# Fitting a Minibinder to a Bacterial Carrier Domain

How does a small helical protein cover an oily surface that has acidic side chains and exposed backbone around it? Nonpolar groups need partners of matching shape, while polar groups that give up water need something in exchange. This is the problem that a carrier domain-containing protein from Pseudoalteromonas poses to our 75-residue minibinder.

Target sequence: MSVQRDAVLALLKEFFEARAVVVSEADFESFDFIAAGVLDSFEVLSMIMHIEAHFGLSVPPELLLDTRNAQVGRFADAIVALA

Starting binder: PNLIDLAKELVKKLEEGKLTVKDFEDVFDEMERQYGSDHKEILATRKRVIEIAKKNKRYALIALRVFIIQLLARQ

Predicted complex (target, then binder):
């Protein structure tokens, strides 16, 4: 059973929309959900916990060592690679 | 010491099963030394990360690393 990239992107979009974080479609995959300052560190943790529960996986803390992995597209790729 | 490097050391300790709540406190001690012992956001974050670490050190480490990234991005 694989984790689909589009499923990760859709879940992230839903999470952001629920918190009134508006990101244009054209900029969505390049959006940095950590450095943009729109979510605090505990909201980002909540997002990660939500992803873990939805897909049945564990996100290692070293995933975010490369700060570019906070870009939505890069993050989605990293989640898919965990599966 | 570089806060990013301190957090990397905690990742290694987690992988080795040696990560403790004191390790988180030591990182916050250094953060307070660098930014001031009266920095309100750091003090509030410390309290909540330590509470999380008592229950799940992996989640506490994720929150800590995100906070450090955000703290540094404000420079």
């Amino acid at each position: 059973m694989s984790v689909q990239r589009d499923a990760v992107l859709a879940l992230l979009k839903e999470f952001f929309e629920a918190r009134a974080v508006v990101v244009s479609e054209a900029d969505f995959e390049s959006f940095d959900f950590i450095a943009a300052g729109v979510l605090d560190s505990f909201e980002v943790l909540s997002m990660i916990m939500h992803i873990e529960a939805h897909f049945g996986l564990s996100v290692p803390p070293e995933l975010l060592l490369d700060t570019r992995n906070a870009q939505v597209g890069r993050f989605a790729d990293a989640i898919v690679a965990l599966a | 010491p570089n806060l990013i490097d301190l957090a990397k050391e905690l990742v290694k300790k987690l992988e080795e099963g040696k990560l403790t709540v004191k390790d988180f406190e030591d990182v916050f001690d250094e953060m307070e030394r660098q930014y001031g012992s009266d920095h309100k956001e750091i003090l509030a974050t410390r309290k909540r990360v330590i509470e999380i670490a008592k229950k799940n050190k992996r989640y506490a480490l994720i929150a800590l690393r995100v906070f450090i990234i955000q703290l540094l991005a404000r420079q």

All structures and binding effects here are computed predictions, not experimental findings.

The binder's fourth helix lies across target Ile34, Val44, Leu45, Ile48 and Pro61. Its third helix meets target Phe42, and its first reaches target Pro61, Glu62 and Leu65. Each trial edits the binder and is compared with the parent sequence, the best design up to that point. Only edits that improve on it are carried forward.

## Around target Ser41 and Phe42

Trial 1. If we swap in Val66Met, does the binder hold the target any differently?

Prediction: Yes, it loses much of its hold. Binder Val66, on helix 4, sits against target Ile34, Ser41 and Val44. Methionine also reaches target Leu64, but binder Ile69 and Gln70 lose their contacts with target Ile34. The longer side chain probably props the helix away.

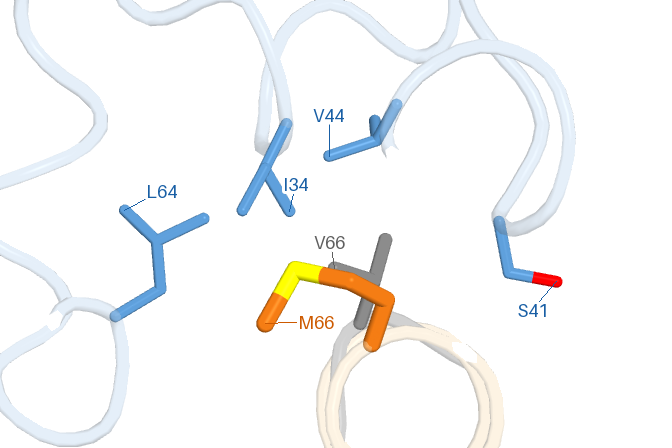
Val66Met beside target Ile34, Ser41, Val44 and Leu64, with the old side chain gray, the new one orange and target residues blue. Only one of the repeated predictions is pictured each time, with dashes for its possible hydrogen bonds; the text counts only contacts that most of the models share.

Trial 2. Does the Arg48Gln variant still hold on as well as the parent sequence?

Prediction: Yes, about as well. On helix 3, either side chain rests against target Phe42, suggesting that this contact does not need a positive charge.

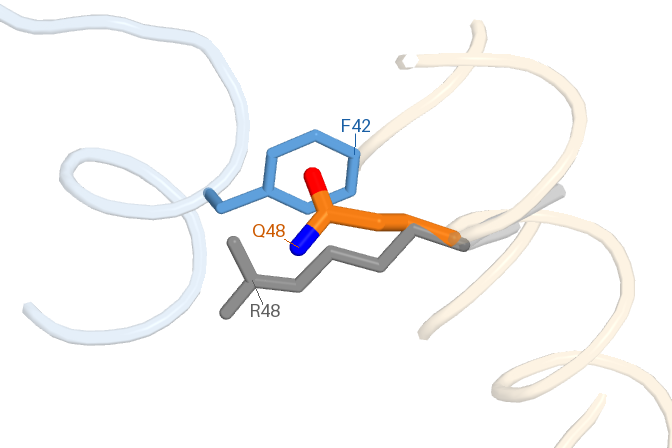
Arg48Gln beside target Phe42.

Trial 3. Is Phe67Pro a gain, a loss or neutral for binding?

Prediction: A large loss. Both residues only graze target Ser41. Elsewhere, binder Thr45 and Val49 leave target Phe42 and binder Leu14 leaves target Pro61, although new contacts form with target Leu45 and Leu64. Proline cannot donate a helical hydrogen bond, so it may distort helix 4 and shift its neighbors.

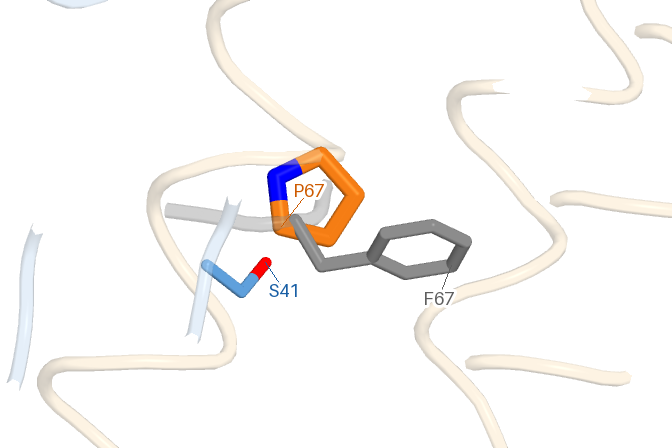
Phe67Pro beside target Ser41.

Trial 4. What is the binding verdict on Val66Arg?

Prediction: Unfavorable, with much weaker binding. The variant cannot be placed reliably on the target, so its contacts are unknown. A long, charged side chain is plausibly a poor match for the space valine fills between target Ile34 and Val44.

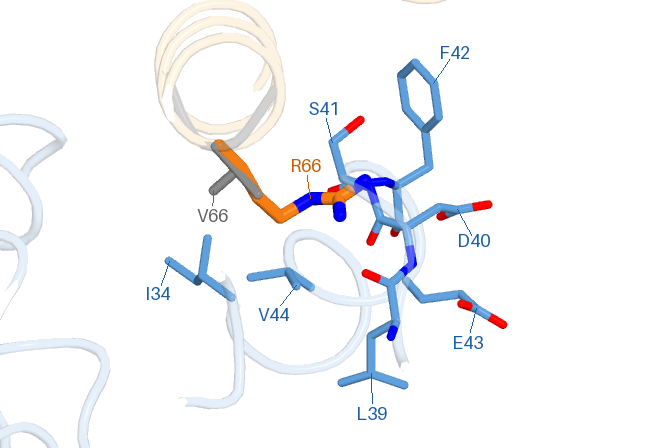
Val66Arg laid onto the earlier design's pose, with target Ile34 and Leu39 through Val44.

## Target Glu52, Glu62 and the ends of helix 4

Trial 5. How does Arg58Asn together with Val66Met fare against the parent sequence?

Prediction: It fares far worse, and no dependable bound arrangement emerges. In the parent sequence, binder Arg58 forms a salt bridge with target Glu52 and a hydrogen bond to the backbone of target Val59. Neutral asparagine cannot supply that bridge, but Val66Met is already damaging alone, so the share due to Arg58Asn is unknown.

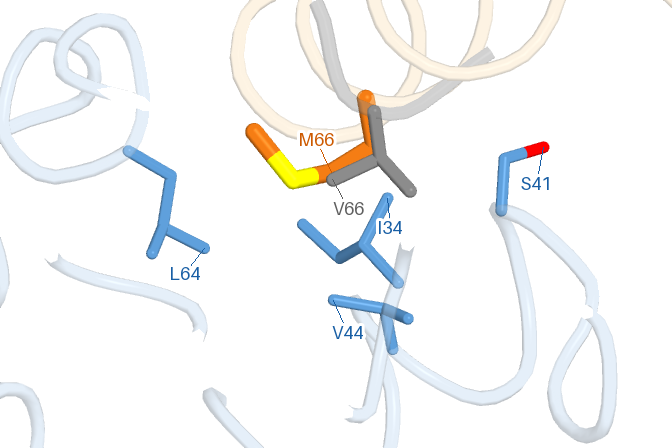
Val66Met among target Ile34, Ser41, Val44 and Leu64.

Trial 6. Does Glu15Tyr retain, exceed or fall short of the parent sequence's binding?

Prediction: It retains it. Binder Glu15, on helix 1, puts a negative charge near target Glu62. Tyrosine removes that charge, lies against the target glutamate and hydrogen-bonds to it. The contacts look more attractive, yet bring no clear benefit.

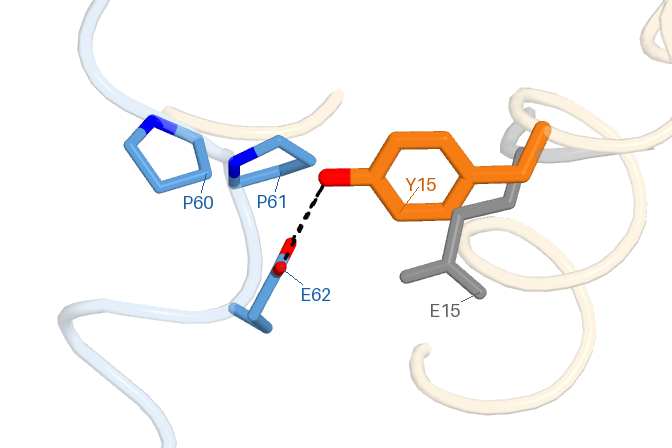
Glu15Tyr near target Pro60, Pro61 and Glu62.

Trial 7. If we swap in Tyr59Val, does the hold change?

Prediction: Yes, it weakens greatly. Binder Tyr59, early in helix 4, spans target Leu45, Met49 and Glu52 and hydrogen-bonds to that glutamate. Valine keeps only the nonpolar partners, and binder contacts with target Ile48 and Leu65 also vanish, despite added packing at target Ser41. Tyrosine's ring and hydroxyl seem well suited to this boundary between oily and charged surface.

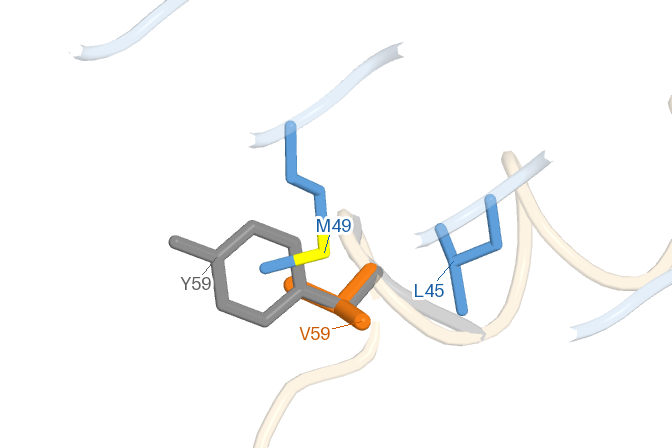
Tyr59Val with target Leu45 and Met49, the old binder laid onto the new pose.

Trial 8. Does the Ala73Leu variant still hold on as well as before?

Prediction: Yes, and even better. Binder Ala73, near the end of helix 4, has no lasting contact with the target, whereas leucine reaches target Ala35. This probably extends the buried nonpolar surface at an edge with room to spare. Ala73Leu joins the parent sequence.

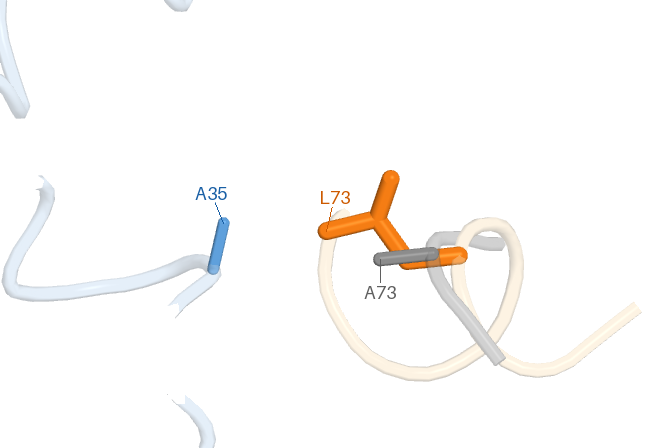
Ala73Leu beside target Ala35.

Trial 9. Is Glu15Ser combined with Ser37Ala a gain, a loss or neutral?

Prediction: A gain. Serine removes the like charge near target Glu62 without forming a steady contact. Binder position 37, in a loop, has none before or after, and binder Lys8 loses touch with target Leu65. Relief of repulsion might help, but Glu15Tyr removes the same charge without a gain. The contacts leave the result unexplained, and neither edit can take sole credit. Both join the parent sequence.

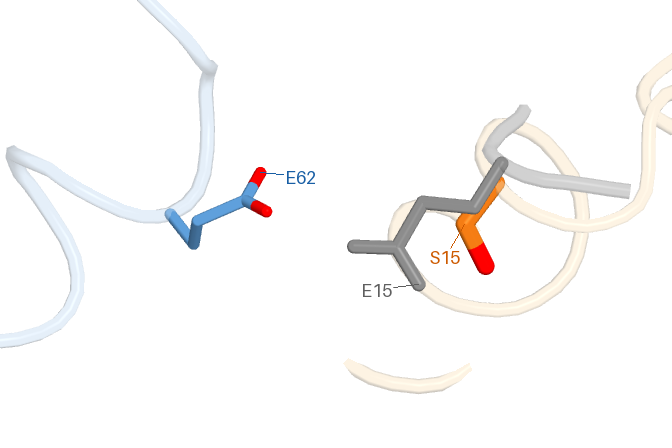
Glu15Ser near target Glu62.

Trial 10. What is the verdict on Arg58Tyr with Ile69Arg?

Prediction: Unfavorable, with much weaker binding. Binder Tyr58 trades the salt bridge to target Glu52 for a hydrogen bond and lies along target Val59, Pro60 and Pro61. Further along helix 4, binder Arg69 keeps isoleucine's contact with target Ile34, adding a salt bridge to target Asp32 and a hydrogen bond to the backbone of target Thr67. These additions may not repay the lost bridge or the cost of partly burying a charge, though the edits cannot be separated here.

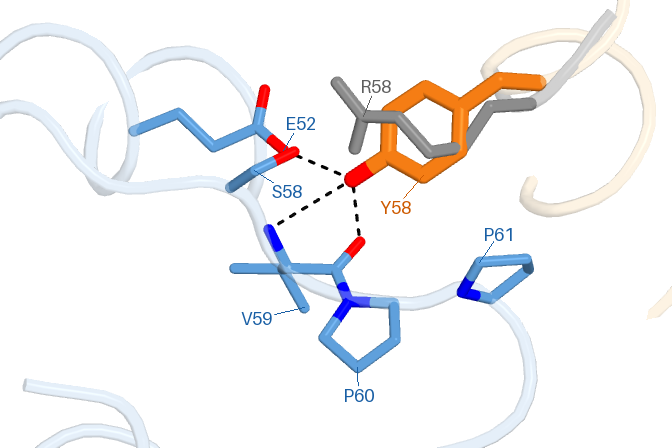
Arg58Tyr with target Glu52 and Ser58 through Pro61.

Trial 11. How does Arg58Phe fare by itself?

Prediction: It fares far worse. The ring lies against target Val59, Pro60 and Pro61, but the salt bridge to target Glu52 and the backbone hydrogen bond are gone. Binder Leu14 and Leu61 also lose target Pro61. Aromatic packing appears to be no substitute for arginine's polar interactions.

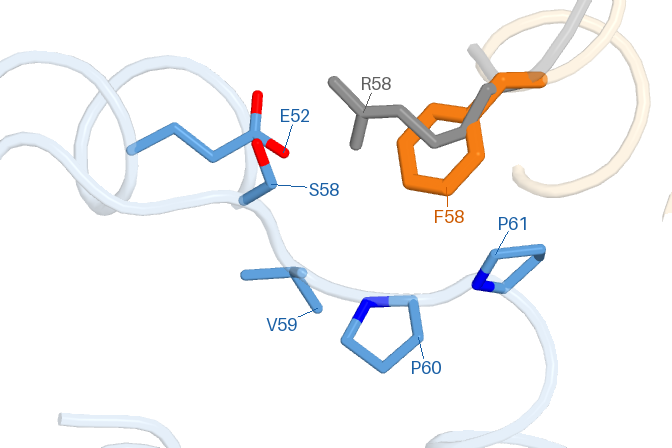
Arg58Phe with target Glu52 and Ser58 through Pro61.

## The nonpolar faces of helices 3 and 4

Trial 12. Does Arg48Phe with Val66Ile retain, exceed or fall short of the parent sequence's binding?

Prediction: It falls far short. Binder Phe48 still meets target Phe42, but binder Val49 and Ile52 no longer do. Binder Ile66 adds target Leu64 to valine's partners, while binder Ile62 loses target Ile48. Crowding at either edited position could be responsible.

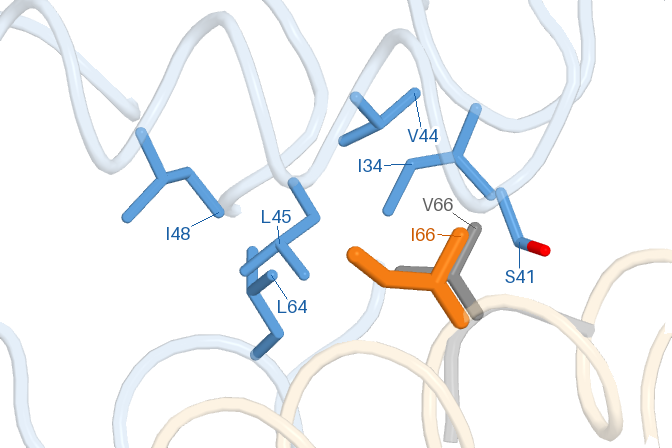
Val66Ile among target Ile34, Ser41, Val44, Leu45, Ile48 and Leu64.

Trial 13. If we swap in Ile69Val, does the binder hold on any differently?

Prediction: Not really. Both branched side chains touch target Ile34, so isoleucine's extra carbon appears dispensable. The parent sequence keeps Ile69.

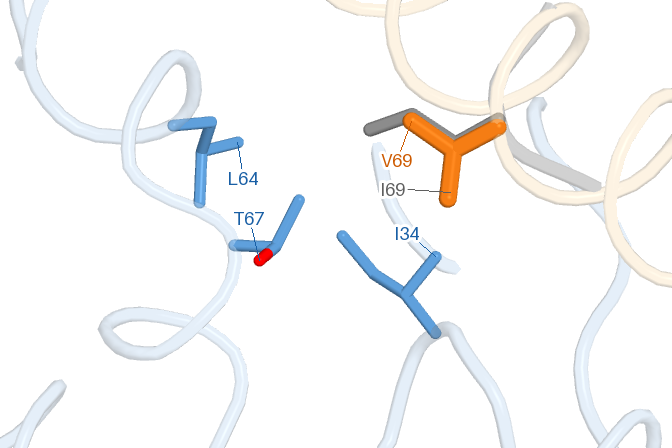
Ile69Val near target Ile34, Leu64 and Thr67.

Trial 14. With both Arg48Phe and Ile62Val, does the binder hold on as well as before?

Prediction: No, it holds on much less well. Shortening binder Ile62 preserves contact with target Leu45 and Pro61 but gives up target Ile48. Binder Phe48 touches target Phe42, while binder Thr45, Val49 and Ile52 all lose it. The resemblance to trial 12 casts suspicion on Arg48Phe, but both trials also lose the contact with target Ile48, and neither isolates an edit.

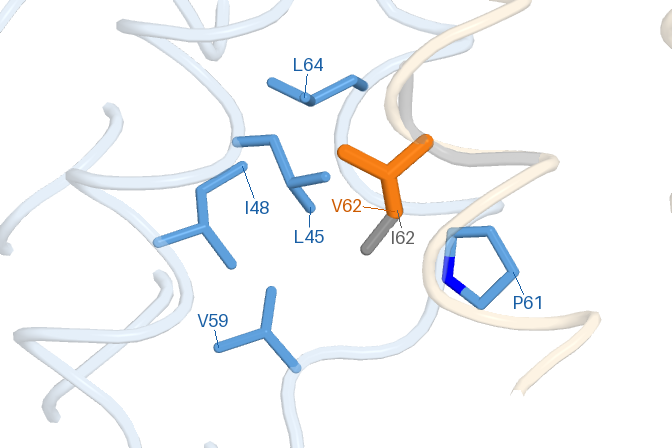
Ile62Val among target Leu45, Ile48, Val59, Pro61 and Leu64.

## The target's Pro61 region and binder helix 3

Trial 15. Should we label Arg58Trp a gain, a loss or neutral?

Prediction: A large loss. Tryptophan covers target Val59, Pro60 and Pro61 and keeps the hydrogen bond to the target's Val59 backbone. The salt bridge disappears, as does binder Gln70's hydrogen bond to the backbone of target Ser41. Every replacement tried at binder position 58 removes the positive charge, which points to the pairing with target Glu52 as important.

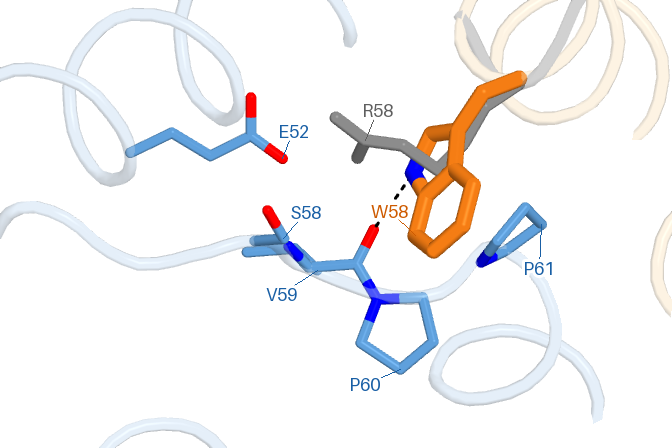
Arg58Trp with target Glu52 and Ser58 through Pro61.

Trial 16. What is the binding verdict on Arg48Lys?

Prediction: Indifferent, with no real change. Lysine leans on target Phe42 as arginine and glutamine do, probably through the flexible carbon stem they share. Binder Arg58 loses contact with target Ser58 at no evident cost.

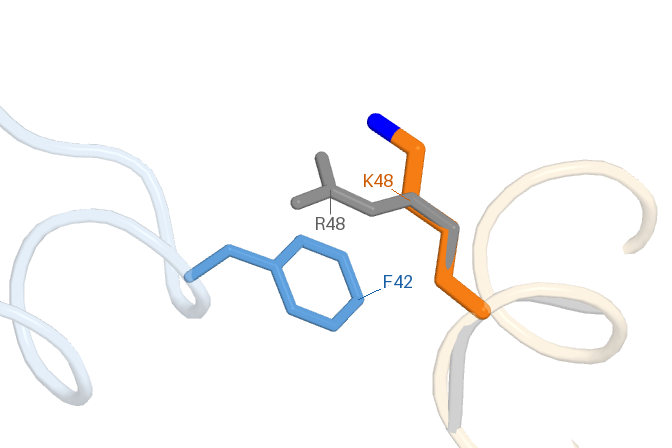
Arg48Lys beside target Phe42.

Trial 17. How does Ile50Leu fare compared with the parent sequence?

Prediction: About equally. Neither residue at this helix 3 position steadily touches the target, and exchanging similar nonpolar side chains probably leaves the fold intact.

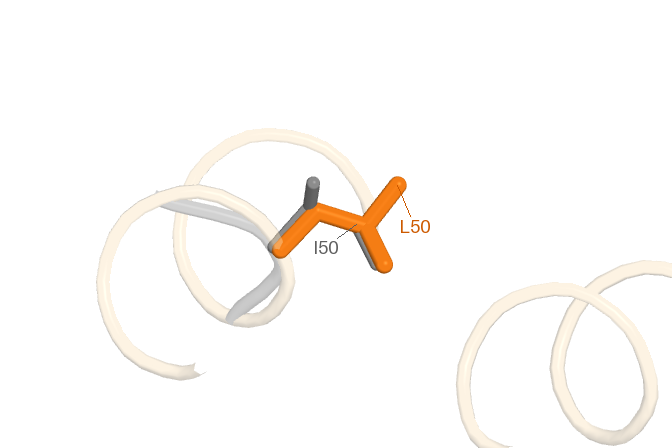
Ile50Leu, with no target residue close enough to be drawn.

Trial 18. Does Arg65Ile retain, exceed or fall short of the parent sequence's binding?

Prediction: It exceeds it. In the current parent sequence, binder Arg65 on helix 4 rests against target Leu65 and hydrogen-bonds to its backbone. Isoleucine gives up that bond but nestles among target Pro61, Leu64 and Leu65, while binder Ile69 gains contact with target Thr67. A compact hydrocarbon seems to suit this oily patch better than a long, charged side chain. The edit is kept.

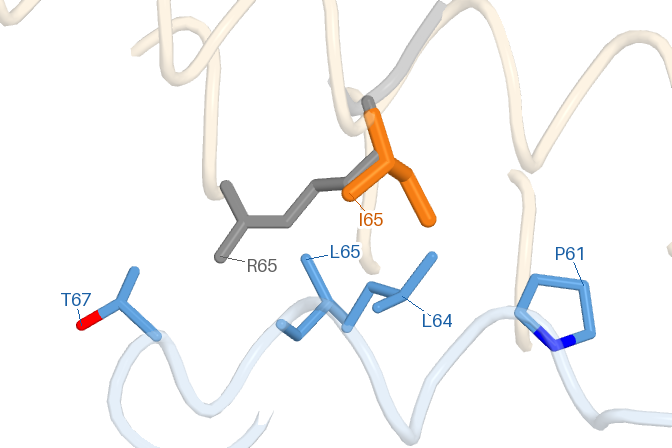
Arg65Ile among target Pro61, Leu64, Leu65 and Thr67.

## The whole interface

The best design overall carries Glu15Ser, Ser37Ala, Arg65Ile and Ala73Leu. It is predicted to bind far better than the starting design, and its interface is modelled with confidence.

Final binder: PNLIDLAKELVKKLSEGKLTVKDFEDVFDEMERQYGADHKEILATRKRVIEIAKKNKRYALIALIVFIIQLLLRQ

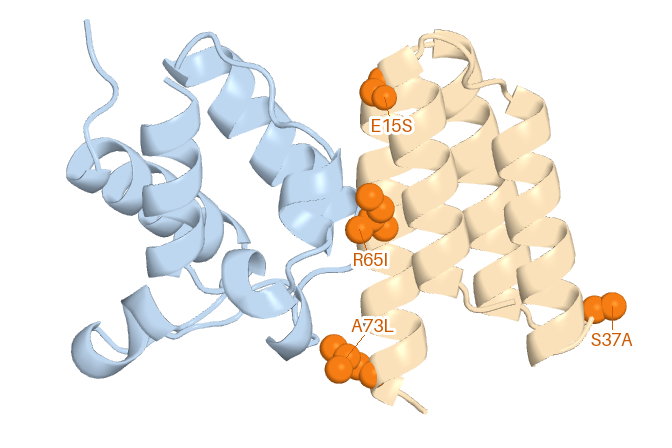
The final complex, with the target pale blue, the binder pale orange and side chains that differ from the start as orange spheres.

What, then, does this target want from a binder? The predictions favor a closely fitted nonpolar face on helix 4: valine at 66, isoleucine at 65, isoleucine or valine at 69, and leucine at 73 to reach target Ala35. Binder Ile62 sits against target Ile48 and binder Gln70 hydrogen-bonds to the target backbone, although neither is tested alone.

Beside target Glu52, the predictions favor keeping the charge of binder Arg58 and the hydroxyl-bearing ring of binder Tyr59. Over target Phe42, binder Thr45, Val49 and Ile52 provide packing, and position 48 accepts flexible arginine, lysine or glutamine. Serine at binder position 15 and alanine at 37 are supported only as a pair.

The predictions argue against methionine or arginine at binder position 66, proline at 67, aromatic rings at 58 and valine at 59, with a less certain warning against phenylalanine at 48. They favor added nonpolar contact where it leaves the neighboring interactions in place.